# Refining a nanobody against a VOC family protein

The target was a VOC family protein from Alphaproteobacteria. Its site was a mostly helical surface, bordered by loops, with charged and hydrophobic residues close together.

Target sequence: MTAGLGRLILYTHRLEATAAFYSRYFGYEVHRQDGDRIVELRPPASGAVLMLHPAAKGQRQGQSLVKLVFDVKDVEAFCAAAKADGLTFGPIHKAEGYLFANAKDPSGNSISVSSRAFAQGSEKAG

Starting nanobody: EVQLVESGGGLVQAGGFLRLSCELRGSISSTGYMAWFRQAPGKEREFVAGMGMRTHYAEFVKGRFTISRDNAKSTVYLQMSSLKPEDTAIYFCARPNGASTTFKAESFAYWGRGTQVTVSS

This is the structural model for those sequences.
Amino acid sequence: MTAGLGRLILYTHRLEATAAFYSRYFGYEVHRQDGDRIVELRPPASGAVLMLHPAAKGQRQGQSLVKLVFDVKDVEAFCAAAKADGLTFGPIHKAEGYLFANAKDPSGNSISVSSRAFAQGSEKAG
Amino acid sequence: EVQLVESGGGLVQAGGFLRLSCELRGSISSTGYMAWFRQAPGKEREFVAGMGMRTHYAEFVKGRFTISRDNAKSTVYLQMSSLKPEDTAIYFCARPNGASTTFKAESFAYWGRGTQVTVSS
């Protein structure tokens, strides 16, 4: 019997904006339950649930040393599509056999899109 | 300088269909996120459907309406079928300002003038 990483809790002062961000750019489904302060973001396929919890008044955003990495086969195409929708990633970095790019979500959490999971066939750079 | 121009509204019988069009005019990208909202008399504007990298639908229209786009014409469509009298409203197309948005009207910066849809029994 093994335990998987099932959920990540993101504390945020911008709960609705952060939920819409993951829905718009990564296809998460937004789920709410009456009487619950937490919003669950359920992935479109496999992966951990992201749980958005209201941050305490004194909690600062963007302080985590954790980065959320999203596996995409074509980093260049993903970044171009995201830019058209209003999300600009930083420069596309070329690593050995894969590409990646960085951005931040509305709560200031670091995110990345990366083709490392597909490293035998990284997409061709334009 | 950005203009959103809706068309395709009208009077239709219940169970019928309509196709709404929203043409984006101006010097802004035609491939950005676009949404349809509606407003019935005495009610707030409510999200109907949106399209960018992903497509989203309000729960009340799931299965009956389809959003699509033709980037060559800078146009977004709302194909409406199985129309009901409660779908009667002014339909607006809208575009958000930036990446950090909700699906609520206050998160959208650019609006068309709207097109009337009236569904009779």

Every structure and binding effect described here was computed, not measured. Numbering runs sequentially along each chain, without an antibody scheme. Each mutant was made from, and compared with, the best design so far, called the template. All replacements were in the binder.

Initially, binder CDR1 met target R24 and D85, CDR2 spanned target S23 to G27 and the helix from F78 to D85, and CDR3 lay mainly along target E16 to R24.

## 1. Positions 53, 54 and 100

Replacing M to I at position 53, R to H at position 54 and S to A at position 100 increased predicted affinity. Binder R54 had rested against target G27, whereas H54 covered Y25, F26 and G27 and hydrogen-bonded to the backbones of Y25 and G27. Binder I53 gained target Y25 but stopped packing against F78 and D85, and position 100 made no lasting contact. The histidine ring plausibly helped, though it was not tested alone. This mutant became the template.

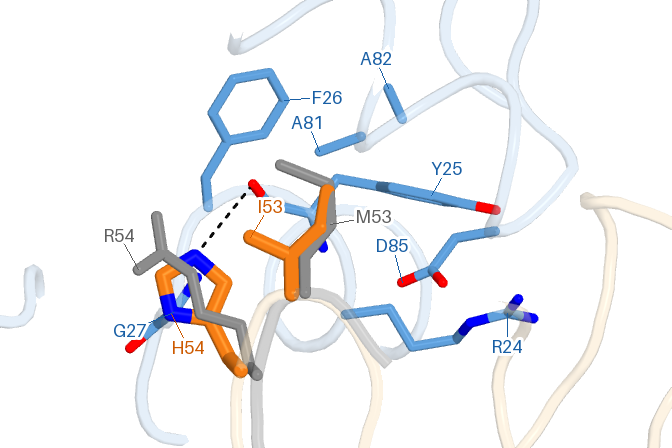
Binder M to I at position 53 and R to H at position 54 near target Y25, G27 and A81, with old side chains gray, new ones orange and target residues blue. Dashes in these pictures mark polar contacts in a single prediction; the text counts only contacts that most of the models share.

## 2. Positions 53, 96 and 101

Computed binding went up with I to M at position 53, P to L at position 96 and T to E at position 101. Methionine recovered target F78, and leucine settled against target R24, which proline had only grazed. Glutamate turned threonine's faint contacts into a salt bridge with positively charged target R14. Any of these could have contributed, and all were carried forward.

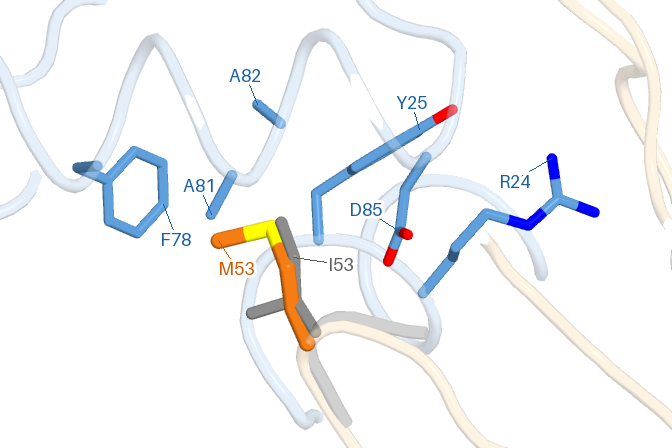
Binder I to M at position 53 among target Y25, F78, A81 and A82.

## 3. Positions 32, 54 and 56

Together, G to M at position 32, H to Y at position 54 and H to G at position 56 were computed to be highly unfavorable. No reliable pose emerged. Glycine could not reproduce the hydrogen bonds from binder H56 to target S23, and methionine may have crowded target A84 and D85. The template was retained.

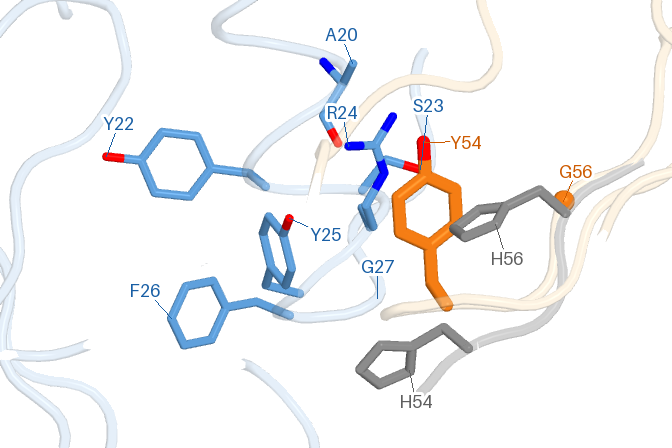
Binder H to Y at position 54 and H to G at position 56, laid onto the template's pose near target S23, Y25 and G27.

## 4. Position 54

Predicted affinity was higher after H to W at position 54. Tryptophan kept the packing against target Y25, F26 and G27 and the hydrogen bond to the Y25 backbone, and also reached P44. Its broader ring apparently outweighed the loss of hydrogen bonds to target G27 and, elsewhere, D85 and R24. The replacement joined the template.

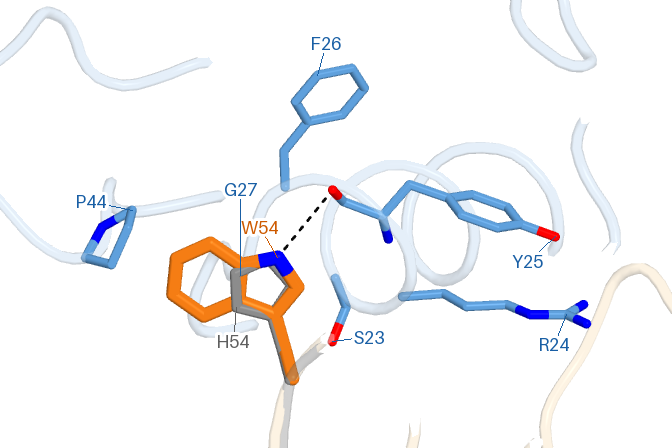
Binder H to W at position 54 beside target Y25, F26, G27 and P44.

## 5. Position 33

With Y to D at position 33, computed binding went down sharply. Tyrosine had only brushed target D85 in the template, yet the mutant could not be placed with confidence. A carboxylate may have repelled D85, or the ring may have supported the binder's own loops. Tyrosine stayed.

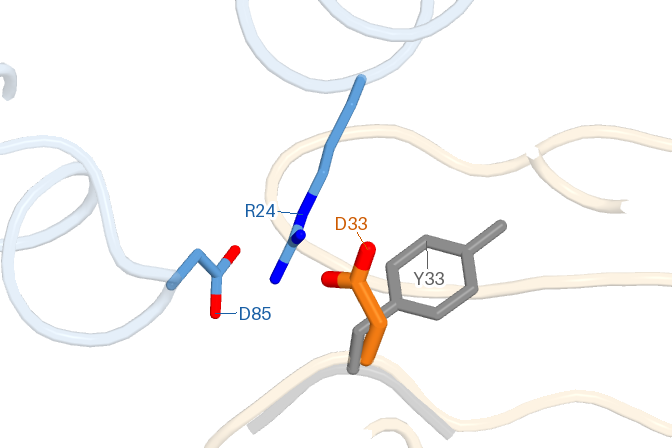
Binder Y to D at position 33 near target R24 and D85.

## 6. Positions 98, 101 and 109

The combination of G to A at position 98, E to T at position 101 and A to D at position 109 left predicted affinity about the same. Threonine kept contact with target A17 but lost the salt bridge to R14, while the other positions remained marginal or out of contact. The bridge therefore seemed dispensable, unless the other replacements compensated. The template was unchanged.

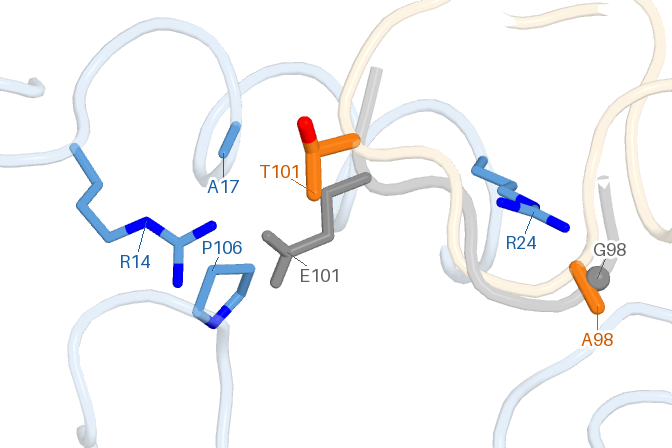
Binder E to T at position 101 and G to A at position 98 near target R14, A17 and R24.

## 7. Positions 33 and 54

Predicted affinity was far lower for Y to N at position 33 with W to Y at position 54. The discarded mutant gave no dependable structure, so losing the ring near target D85 could not be separated from shrinking the ring over target Y25 and P44.

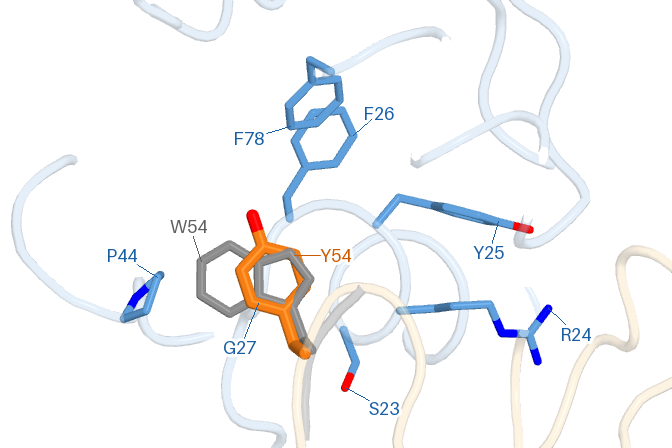
Binder W to Y at position 54 beside target Y25, F26, G27 and P44.

## 8. Positions 31 and 98

Pairing T to F at position 31 with G to P at position 98 was computed to be favorable. Binder P98 formed a backbone hydrogen bond to target R24, which glycine had merely skimmed. Binder F31 lost threonine's faint touch on target A84. Proline may have steadied CDR3, but its share was not isolated. Both replacements entered the template.

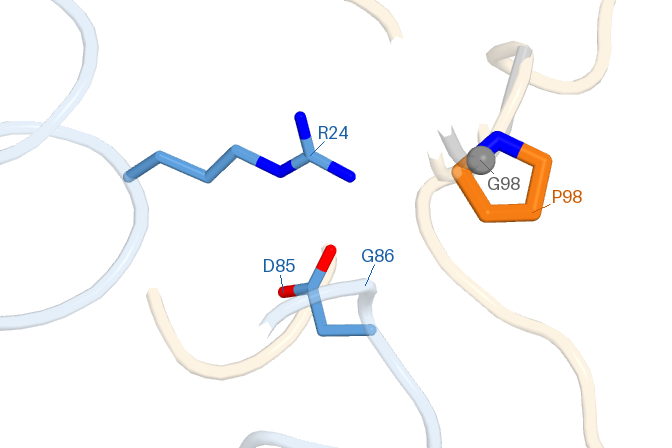
Binder G to P at position 98 near target R24, D85 and G86.

## 9. Positions 52, 97 and 100

Predicted affinity decreased steeply with G to H at position 52, N to D at position 97 and A to L at position 100. In the template, binder G52 lay beside target D85, while binder N97 grazed target R24 and binder A100 made a backbone hydrogen bond to it. Added bulk may have disrupted this fit, but no trustworthy pose was available to check. Nothing was kept.

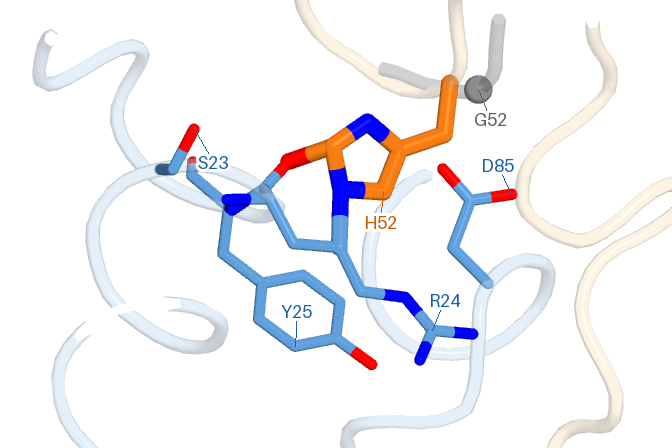
Binder G to H at position 52 near target R24, Y25 and D85.

## 10. Positions 52 and 101

The mutant carrying G to N at position 52 and E to L at position 101 had much lower predicted affinity. Asparagine gained hydrogen bonds to target D85 and the R24 backbone, but binder M53 lost its packing against target Y25, A81 and A82. Leucine also gave up the salt bridge to target R14. The new polar contacts apparently could not repay these losses, and the template stood.

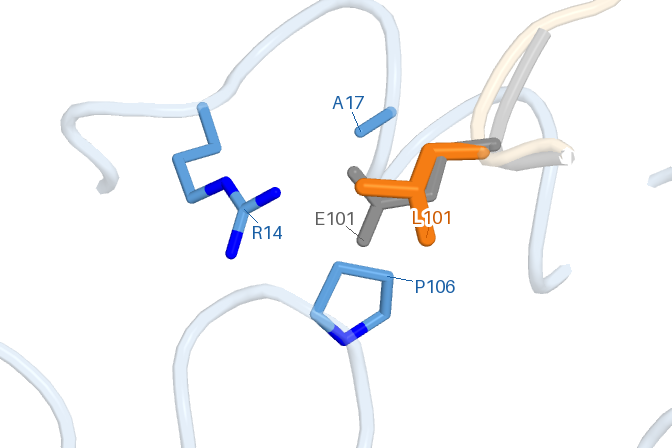
Binder E to L at position 101 near target R14, A17 and P106.

## 11. Positions 32, 98 and 103

Computed binding went down after G to S at position 32, P to I at position 98 and F to V at position 103. Serine changed little. Isoleucine met target G86 but lost the backbone hydrogen bond to R24, and valine lacked phenylalanine's contact with that arginine. A looser hold on target R24 was a plausible cause. The mutant was set aside.

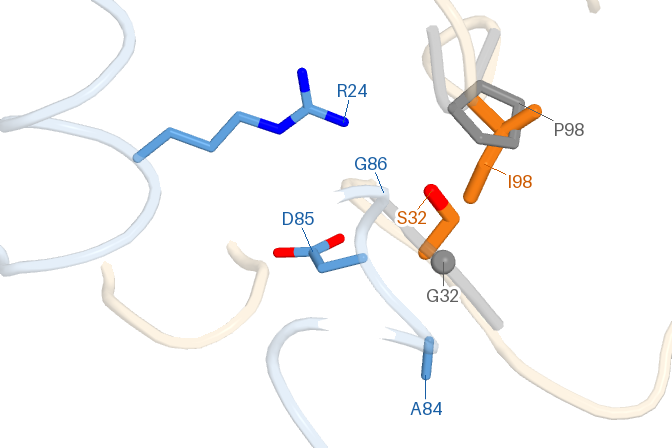
Binder P to I at position 98 and G to S at position 32 near target R24, A84, D85 and G86.

## 12. Positions 53 and 54

Combining M to I at position 53 with W to F at position 54 decreased predicted affinity. Isoleucine fell short of target F78, while phenylalanine missed target P44 and had no ring NH to donate to the Y25 backbone. Either loss could have mattered, and neither replacement was adopted.

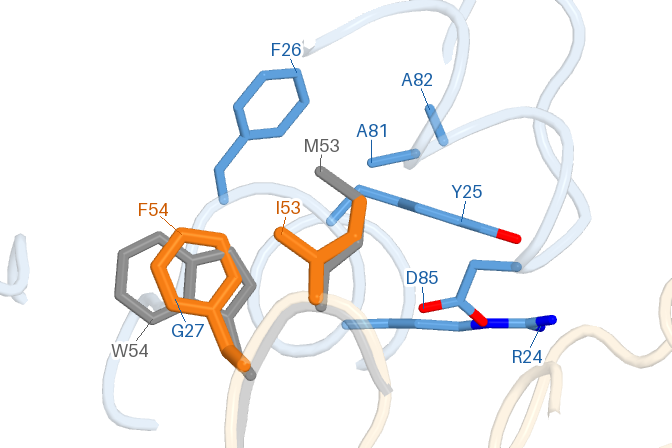
Binder M to I at position 53 and W to F at position 54 near target Y25, G27 and A82.

## 13. Position 100

On its own, A to N at position 100 was computed to be unfavorable. The backbone hydrogen bond to target R24 survived, so the contacts did not explain the decline. Alanine remained.

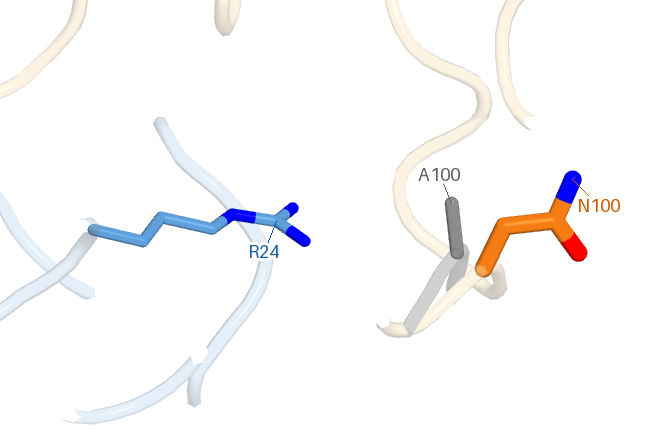
Binder A to N at position 100 beside target R24.

## 14. Position 52

The single replacement G to K at position 52 sent computed binding far down. Although lysine could in principle pair with nearby target D85, no convincing pose formed. Together with the histidine and asparagine mutants, this suggested too little room for a sizeable side chain. Glycine was kept.

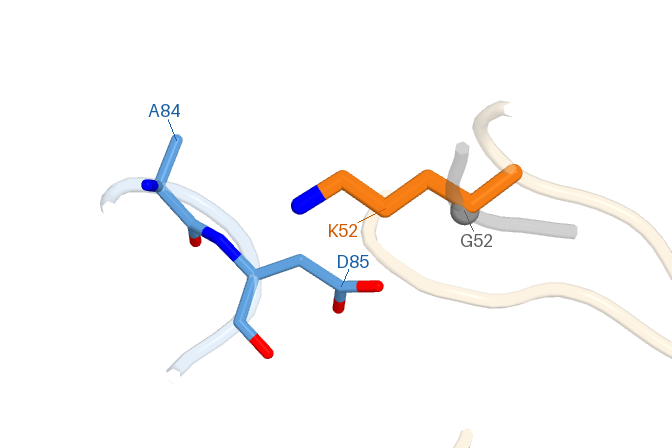
Binder G to K at position 52 near target A84 and D85.

## 15. Position 98

Predicted affinity held roughly steady with P to D at position 98. Aspartate preserved the backbone hydrogen bond to target R24 and added contact with G86, suggesting that proline's ring was not essential. The template kept proline.

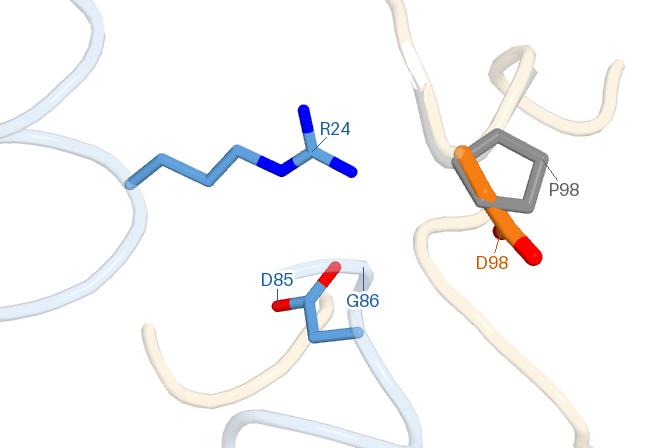
Binder P to D at position 98 near target R24, D85 and G86.

## 16. Positions 31, 54 and 101

With F to T at position 31, W to H at position 54 and E to T at position 101, predicted affinity was lower. Histidine regained a hydrogen bond to target G27 but lost P44. Binder T101 lacked the bridge to target R14, and binder T31 only brushed target A84. Mutants 4 and 6 pointed toward position 54 as a likely cause, without excluding the others. The template stayed.

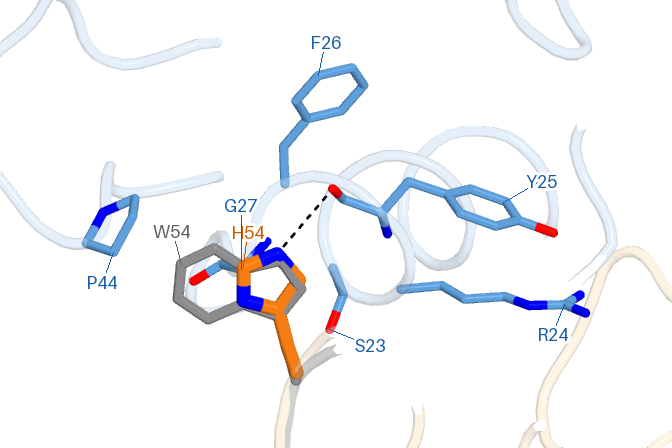
Binder W to H at position 54 beside target Y25, F26, G27 and P44.

## The resulting design

Mutant 8 was the best overall, with far higher predicted affinity than the start. It carried T to F at position 31, R to W at position 54, P to L at position 96, G to P at position 98, S to A at position 100 and T to E at position 101. Its interface was modelled with confidence.

Final nanobody: EVQLVESGGGLVQAGGFLRLSCELRGSISSFGYMAWFRQAPGKEREFVAGMGMWTHYAEFVKGRFTISRDNAKSTVYLQMSSLKPEDTAIYFCARLNPAAETFKAESFAYWGRGTQVTVSS

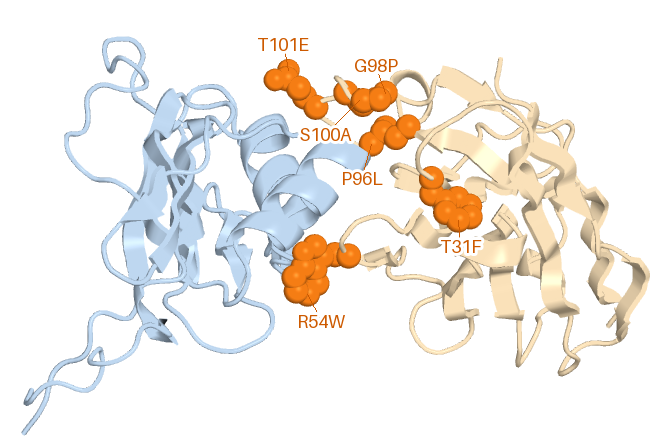
The whole final complex, with the target pale blue, the binder pale orange and side chains that differ from the start as orange spheres.

## What this target wants

In CDR2, the predictions favored a long hydrophobic methionine at position 53, against target Y25, F78, A81 and A82, and a broad, hydrogen-bonding tryptophan at position 54, covering target Y25 to G27 and P44. Binder H56 supplied a polar partner for target S23. Of these, only tryptophan's advantage was isolated.

In CDR3, they favored surrounding target R24 with hydrophobic binder L96 and F103 and backbone hydrogen bonds from positions 98 and 100. Position 98 accepted proline or aspartate, and the salt bridge from binder E101 to target R14 appeared optional.

The predictions argued against enlarging binder G52, exchanging binder Y33 for a small polar residue, especially aspartate, and placing asparagine at position 100. Even positions that scarcely met the target could be costly to change.